# Substitutions in a nanobody against a nucleoside diphosphate kinase regulator

The target is a nucleoside diphosphate kinase regulator from Massilia, possibly a single domain of it: MTHKLPRIFVSSTDFERLMARLRALPIADADRLQGLADELDRADVRDCRAMPADVVMMGSTVTFAIGTGADLTLTLVYPDEMDGQADRISVFAPVGSALLGLPVGARIEWPRPDGLTQLITIKQVS

The starting binder is a 114-residue nanobody: QVQLVESGGGLVQVGGSLRLSCVVSGSISNNYEIGWYRQAPGKRREMVADINIGNLPYYAGSVKGRFTISRDNAKKTSYLQMNNVKPEDTGVYYCRLESDYDYWGQGTQVTVSS

In silico complex, binder last:
């Protein structure tokens, strides 16, 4: 079963860096990240200067909510930039993968470990 | 590097209670999903409970209403409170942390005596 996810916007620099990291993964980790890889394969890849202003990019600070939960504000980073800081989320984390390339106001249903989906709402990007 | 150590397993009577703990160590923020999986001999590992980075829990149908997952970010510990246990709850329980990568503990045995 395939759900039609919205096309994401990704800068050419972010696209190249993300693809390089995905290709370097051991097979065990690559399976978990197939959703992100699929999104990147069909992404609208643009030069950084042509990216929409309100879209989540690598390095963006994003305010979002999961389901009916409280707002979270985190900075989206590459996996190798995870160093224990409280305000960072890896793009390889399930929620981090869901945020990439979406504009303010976007709502996306992202897979849960139990096979159902969780709704993620993007409220602010800076 | 990130390490997960489970504890609290053991023998428990049907209808009884047991609390499992998973201590997270290493250089990692609190922005991760953490959950509990179990595996009985000859069966596939199955999800039991998960708690997302927004602190919202999810449960497998077979344990909903009986088990409670929680986390204490100050202690970097996740708990699985198992109440009203049944023989089918017997198995090795693993904690799983999803962040930049997928991390698993070594597991703790739970045996429900009938």
């Amino acid at each position: 079963m395939t759900h039609k996810l919205p096309r994401i916007f990704v800068s050419s620099t972010d696209f190249e860096r993300l693809m390089a990291r995905l290709r370097a993964l051991p097979i065990a980790d690559a399976d978990r990240l197939q959703g992100l890889a699929d999104e990147l394969d069909r992404a609208d890849v643009r030069d950084c200067r042509a990216m929409p202003a309100d879209v989540v990019m690598m390095g963006s600070t994003v305010t979002f909510a999961i389901g009916t939960g409280a707002d979270l504000t985190l900075t989206l980073v590459y996996p190798d930039e995870m160093d224990g800081q409280a305000d960072r989320i890896s793009v390889f984390a399930p929620v981090g993968s869901a945020l990439l390339g979406l504009p303010v106001g976007a709502r996306i249903e992202w897979p849960r470990p139990d096979g159902l989906t969780q709704l993620i709402t993007i409220k602010q990007v800076s | 590097q990130v390490q997960l150590v489970e504890s609290g397993g053991g023998l428990v009577q049907v209808g009884g209670s047991l609390r499992l703990s998973c201590v997270v160590s290493g250089s990692i923020s609190n922005n991760y999903e953490i959950g509990w999986y179990r595996q009985a001999p000859g069966k596939r590992r199955e999800m039991v409970a998960d708690i997302n980075i927004g602190n919202l829990p999810y449960y497998a149908g077979s344990v909903k209403g009986r088990f409670t997952i929680s986390r204490d970010n100050a202690k970097k510990t996740s708990y699985l409170q198992m109440n009203n246990v049944k023989p089918e709850d017997t198995g090795v329980y693993y904690c799983r942390l999803e962040s930049d990568y997928d991390y698993w503990g070594q597991g703790t045995q739970v045996t429900v005596s009938s």

The site spans helices, strands and loops of the target. The nanobody's CDR1 lies along the target loop around Gly84, CDR2 meets a hydrophobic patch of Phe64, Ile66, Leu72 and Val95, and CDR3 reaches the target's Arg32, Pro79 and Pro94. Numbering is sequential along each chain and follows no antibody scheme.

All structures and binding effects here are computed, and none is measured. Each variant is built on the running best and compared with it.

## S27E

Predicted affinity following S27E turns out about the same. In CDR1, Ser27 only grazes the target's Asp83 and Gly84, while the longer glutamate rests against Asp83. Pairing acid with acid offers little, and the contact is probably too peripheral to cost much. The starting design remains the running best.

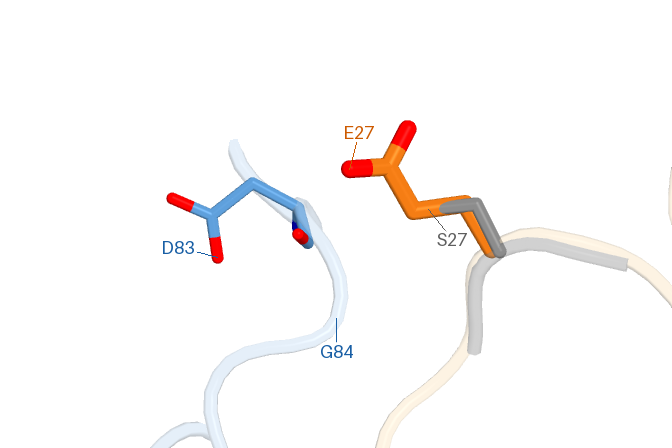
S27E near the target's Asp83 and Gly84, with the old side chain gray, the new one orange and target residues blue. In every panel, a dashed line is a polar contact in that particular model; the text follows the consensus of the predictions, so the two can differ.

## D100S

Introducing D100S into the binder raises its predicted affinity. Like the aspartate, this CDR3 serine touches the target's Pro79 and keeps a backbone hydrogen bond with Arg32, but it adds a hydrogen bond to the target's Ser90. The binder's Tyr101 also gains contact with the target's Asp29. A small, neutral hydroxyl plausibly suits this spot better than a carboxylate, which is costly to strip of water. D100S is carried forward.

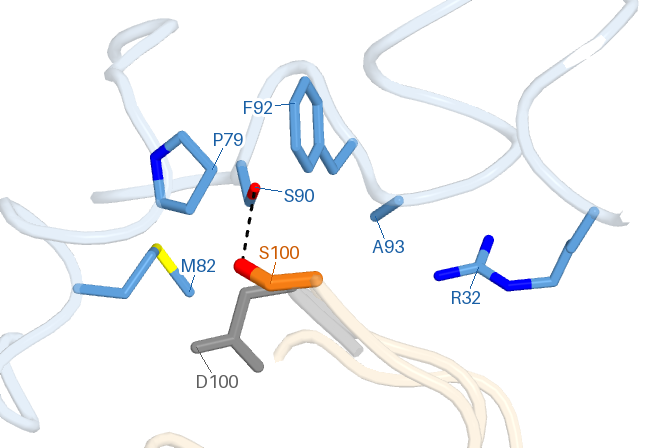
D100S among the target's Arg32, Pro79, Met82, Ser90 and Phe92.

## G54A/D102E

Together, G54A/D102E push predicted binding upward. In CDR2, Gly54 merely brushes the target's Leu72, whereas alanine sets a methyl group against Ile66. In CDR3, Glu102 still lies against the target's Arg32, but the salt bridge to that arginine passes from the binder's Asp102 to its Glu98. The binder's Ser99 loses its backbone hydrogen bond to Arg32, and Tyr101 moves from the target's Asp29 to Pro79. Either the added hydrophobic contact or the rearranged loop could be responsible. Both substitutions join the running best.

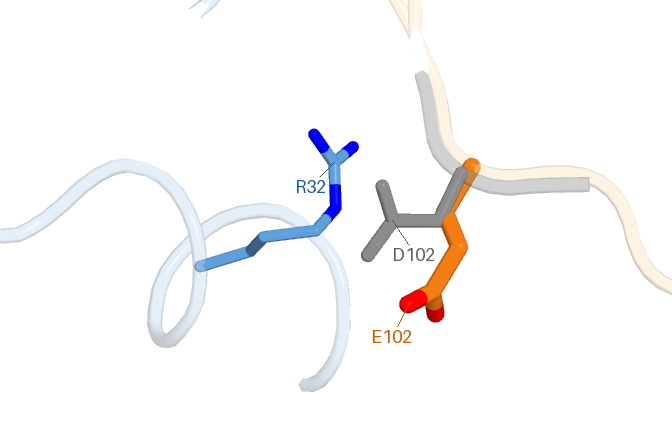
D102E beside the target's Arg32.

## N30S/S99G

In the N30S/S99G mutant, modelled binding is essentially preserved. Neither asparagine nor serine at CDR1 position 30 holds a steady contact. Ser99 in CDR3 only skims the target's Met82, Phe92, Ala93 and Pro94, and glycine is similarly loose, grazing Arg32 in place of Met82. Neither side chain appears to contribute much, and the pair is not kept.

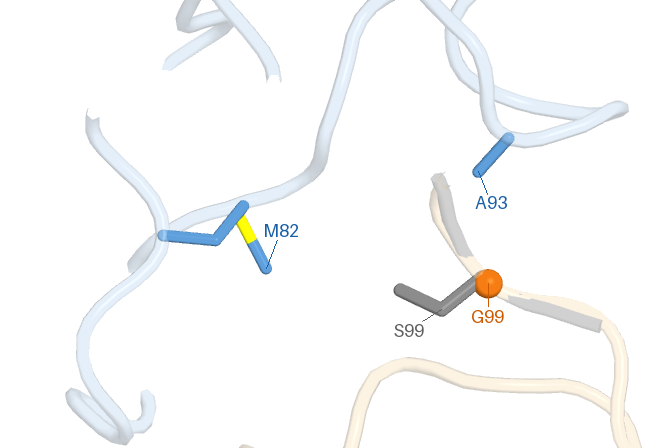
S99G near the target's Met82 and Ala93.

## E33I/S99A

E33I/S99A seems to hurt predicted binding. Glu33 in CDR1 lightly touches the target's Pro94, Val95, Pro113 and Gln118, while isoleucine settles on Pro94. Ala99 stays as marginal as the serine. The binder's Asp50 gives up the target's Pro113 for a salt bridge with Arg112. These contacts look reasonable and do not explain the loss, so the running best stands without a clear culprit.

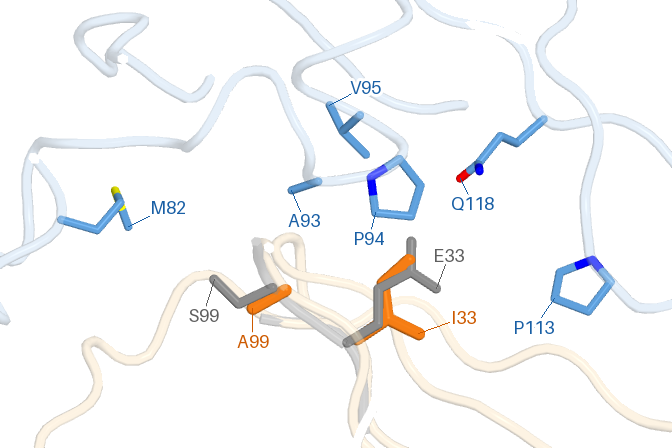
S99A and E33I with the target's Met82, Ala93, Pro94, Val95, Pro113 and Gln118.

## I28L/N31T/S99D/Y101L

As far as predicted binding goes, I28L/N31T/S99D/Y101L is severely detrimental. The variant cannot be placed reliably on the target, so only the old contacts can be read. The binder's Ile28 and Ser99 are marginal, and its Tyr101 leans on the target's Pro79. Asn31 in CDR1 does more, lying against the target's Leu74 and hydrogen bonding to the backbone of Ala86 and Arg88. A shorter, branched threonine would struggle to reproduce that geometry, which makes N31T a suspect, though nothing isolates it. All four are discarded.

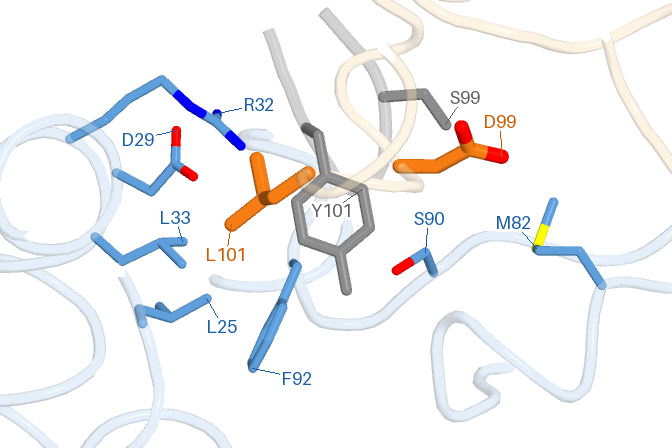
Y101L and S99D with the target's Leu25, Asp29, Arg32, Met82 and Phe92.

## I28S/E98L

Computed affinity following I28S/E98L is roughly unchanged. Ile28 just brushes the target's Gly84, whereas serine hydrogen bonds to the backbone of Met82. In CDR3, Leu98 keeps the glutamate's contact with the target's Arg32 and Pro94 but cannot form its salt bridge. The binder's Tyr101 gains the target's Phe92, while its Met47 and Glu102 let go of Asp114 and Arg32, respectively. Either the salt bridge is worth little or the gains offset it. Neither substitution is retained.

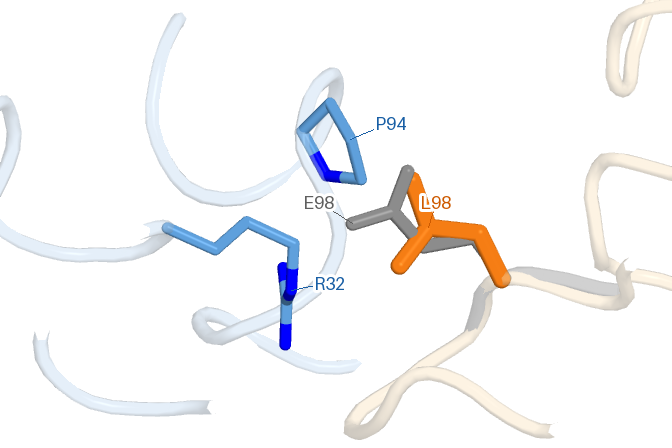
E98L beside the target's Arg32 and Pro94.

## S100W

Introducing S100W sharply lowers the binder's predicted affinity. Tryptophan spreads over the target's Pro79, Ser90 and Phe92 and makes a backbone hydrogen bond with Arg32, but the serine's hydrogen bond to Ser90 is gone. Next door, the binder's Tyr101 shifts from the target's Pro79 to Asp29. The indole is probably too bulky to fit without disturbing CDR3, however much surface it covers. Ser100 stays.

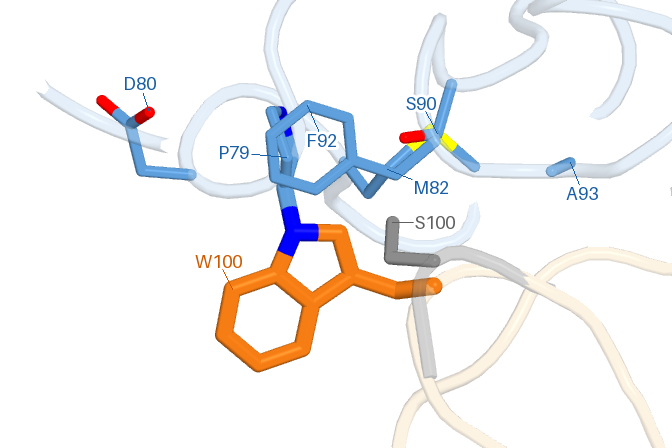
S100W among the target's Pro79, Met82, Ser90 and Phe92.

## E98T/S100N

E98T/S100N moves predicted binding hardly at all. Thr98 keeps contact with the target's Arg32 and Pro94, again without a salt bridge. Asn100 trades the hydrogen bond to the target's Ser90 for one to the Pro79 backbone, and also reaches Met82 and makes a backbone hydrogen bond with Arg32. The binder's Glu33 closes on the target's Pro94, and its Ser99 forms a main-chain hydrogen bond with Ala93. A compact, neutral amide seems acceptable at position 100, at least in this pairing. The running best is unchanged.

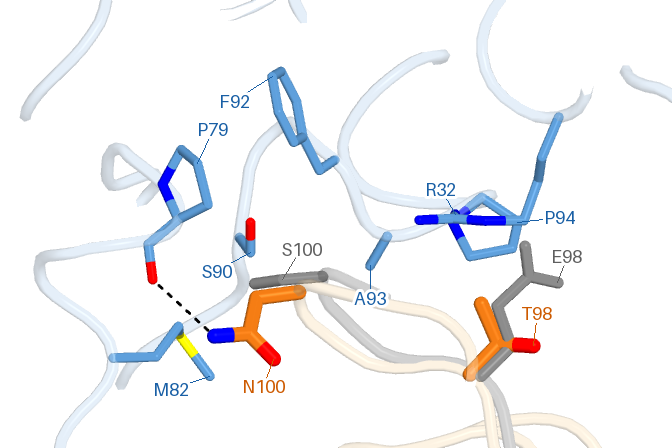
S100N and E98T with the target's Arg32, Pro79, Met82, Ser90 and Pro94.

## S99G

With S99G alone, modelled binding is about preserved. As before, glycine only skims the target's Arg32, Phe92, Ala93 and Pro94, much as serine skims that same surface. The hydroxyl appears dispensable, but removing it brings no clear advantage, and the variant is not adopted.

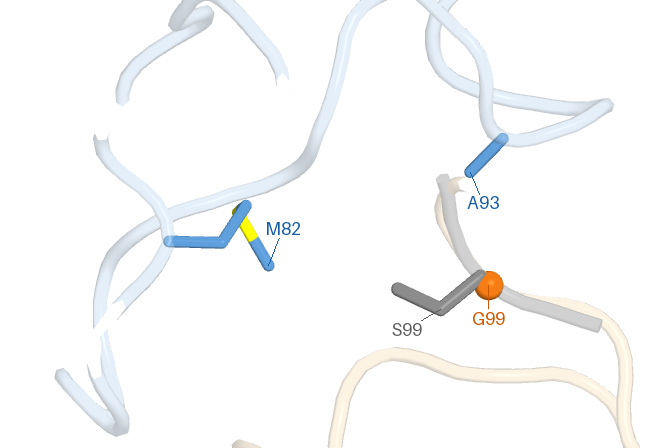
S99G next to the target's Met82 and Ala93.

## Y101W

Y101W seems neutral for predicted binding. Tyr101 rests on the target's Pro79, and the larger tryptophan extends to Leu25, Asp29 and Phe92 as well. There is evidently room in the model for a bigger ring here, unlike at position 100, but the wider contact yields no clear gain. Tyrosine stays.

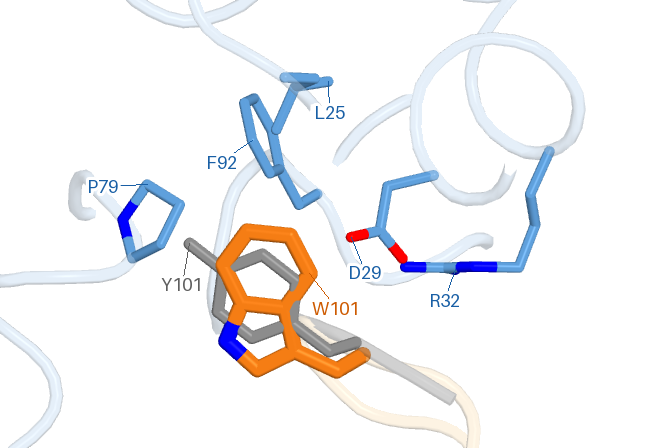
Y101W among the target's Leu25, Asp29, Arg32, Pro79 and Phe92.

## Y58L/Y101I

For computed binding, Y58L/Y101I is close to neutral. In CDR2, Tyr58 lies against the target's Arg112, and leucine adds Pro113 and Leu116. Ile101 loses the tyrosine's contact with the target's Pro79 and only grazes Arg32. Meanwhile the binder's Asp50 forms a salt bridge with the target's Arg112, its Asn52 meets the same arginine, and its Glu33 meets Pro94. Gains around CDR2 may balance a loss in CDR3. The pair is set aside.

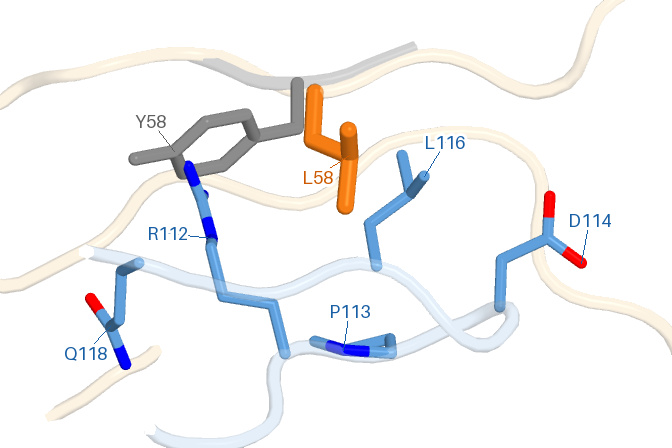
Y58L with the target's Arg112, Pro113, Asp114, Leu116 and Gln118.

## S27L/S29H/N30S/S99G

Predicted affinity following S27L/S29H/N30S/S99G turns out higher. In CDR1, Ser29 touches the target's Gly84, whereas histidine lays its ring against Met82. Leu27 loses the serine's faint contacts, Ser30 has no steady partner, and Gly99 remains marginal. The binder's Ile28 now sits firmly against the target's Asp83 and Gly84, and its Tyr101 gains Phe92.

Because N30S/S99G made little difference earlier, the gain probably involves positions 27 and 29, perhaps through a better seating of CDR1. His29 has the visible new contact, but it is never tested alone. All four substitutions enter the running best.

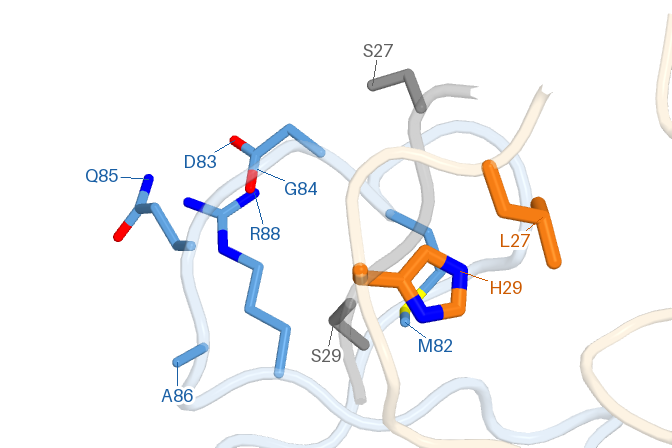
S29H and S27L along the target's Met82, Asp83, Gly84 and Ala86.

## E33D/R96Y/S100T/Y101K

Introducing E33D/R96Y/S100T/Y101K greatly lowers predicted affinity. Asp33 keeps only a faint touch on the target's Pro94, and Tyr96 in CDR3 loses the arginine's light contacts with the target's Arg32 and Pro113. Thr100 reproduces the serine's interactions, including the hydrogen bond to the target's Ser90.

The clearest change is at position 101, where tyrosine covers the target's Leu25, Pro79 and Phe92 but lysine only brushes Arg32. Giving up hydrophobic contact while placing a positive charge near an arginine is a plausible cause, though the other substitutions may share the blame. None is kept.

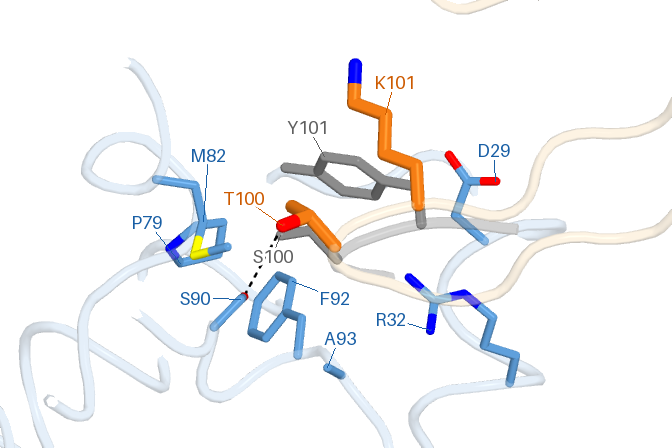
S100T and Y101K with the target's Asp29, Arg32, Pro79, Ser90 and Phe92.

## S100K

S100K pushes predicted binding steeply downward. Lysine still touches the target's Pro79 and hydrogen bonds to its backbone, but the serine's hydrogen bonds with Ser90 and Arg32 disappear. The binder's Tyr101 also loses the target's Pro79 and Phe92. As with tryptophan, a long side chain here appears to dislodge its neighbour, and the charge may add to the cost. Ser100 is retained.

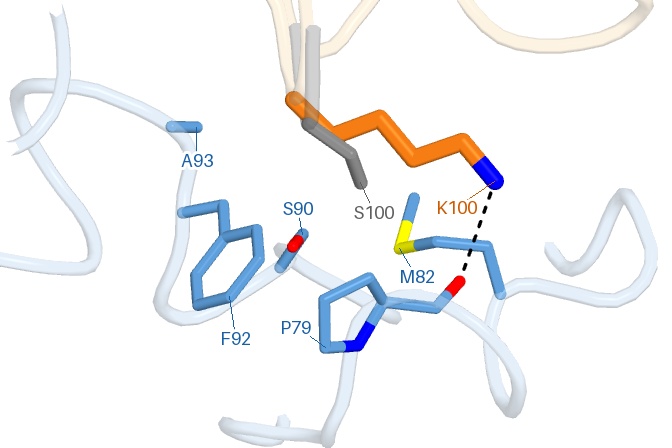
S100K among the target's Pro79, Met82, Ser90 and Phe92.

## I53M/A54I

In the I53M/A54I mutant, modelled binding is greatly diminished. Ile53 in CDR2 nestles against the target's Ile66, Leu72 and Val95, and methionine leaves these for Ile89. Ile54 presses on the target's Leu72, which alanine only grazes, and the binder's Leu56 loses the target's Gly69. Both replacements are hydrophobic, so the problem is probably shape, although their effects cannot be separated. The running best stands.

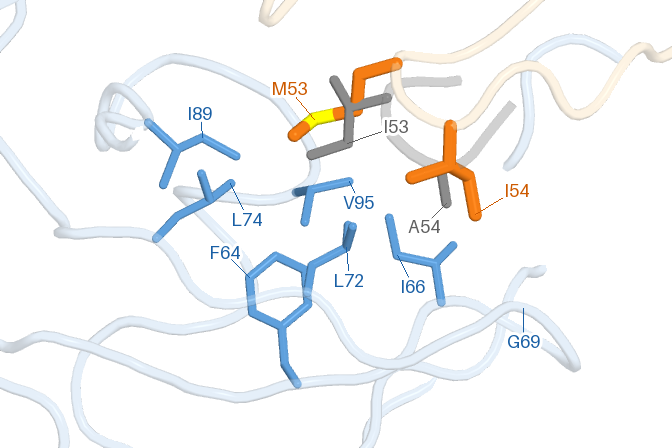
I53M and A54I with the target's Phe64, Ile66, Gly69, Leu72, Ile89 and Val95.

## The best design and what the target wants

The best design overall carries S27L/S29H/N30S/G54A/S99G/D100S/D102E. It is predicted to bind far better than the start, with a confidently modelled interface.

Its sequence is: QVQLVESGGGLVQVGGSLRLSCVVSGLIHSNYEIGWYRQAPGKRREMVADINIANLPYYAGSVKGRFTISRDNAKKTSYLQMNNVKPEDTGVYYCRLEGSYEYWGQGTQVTVSS

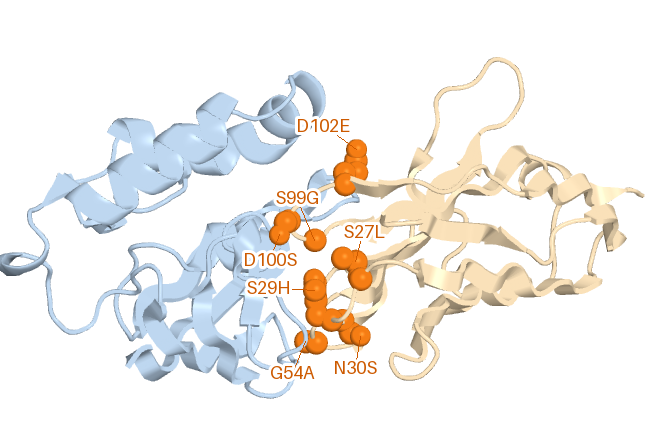
The final complex, with the target pale blue, the binder pale orange and side chains that differ from the start as orange spheres.

The clearest lesson is at binder position 100, where the predictions favor a small, neutral, polar side chain. Serine, hydrogen bonded to the target's Ser90, does better than aspartate, and asparagine appears tolerable. Beside it, an aromatic ring at 101 covers the target's Leu25, Pro79 and Phe92, with tyrosine and tryptophan about equal. The binder's Glu98 and Glu102 flank the target's Arg32, though the salt bridge from position 98 seems replaceable, and position 99 needs no more than glycine.

In CDR2, the predictions favor keeping the branched Ile53 and the small Ala54 at the target's Ile66, Leu72 and Val95 patch, with Leu56 alongside and Tyr58 against the target's Arg112 and Gln118. In CDR1, they favor keeping Asn31 for its hydrogen bonds to the target's Ala86 and Arg88 backbone, with Ile28 and His29 along the target's Met82 to Gly84 loop. These preferences rest on contacts and combined substitutions, so they are less certain.

The models argue most firmly against a bulky or long, charged side chain at position 100. They also caution against lysine at 101, reshaping positions 53 and 54 together, and replacing Asn31 or Glu33, though each of those changes appears only in combination. Throughout, predicted binding seems to follow how well the loops fit more than how much surface a new side chain touches.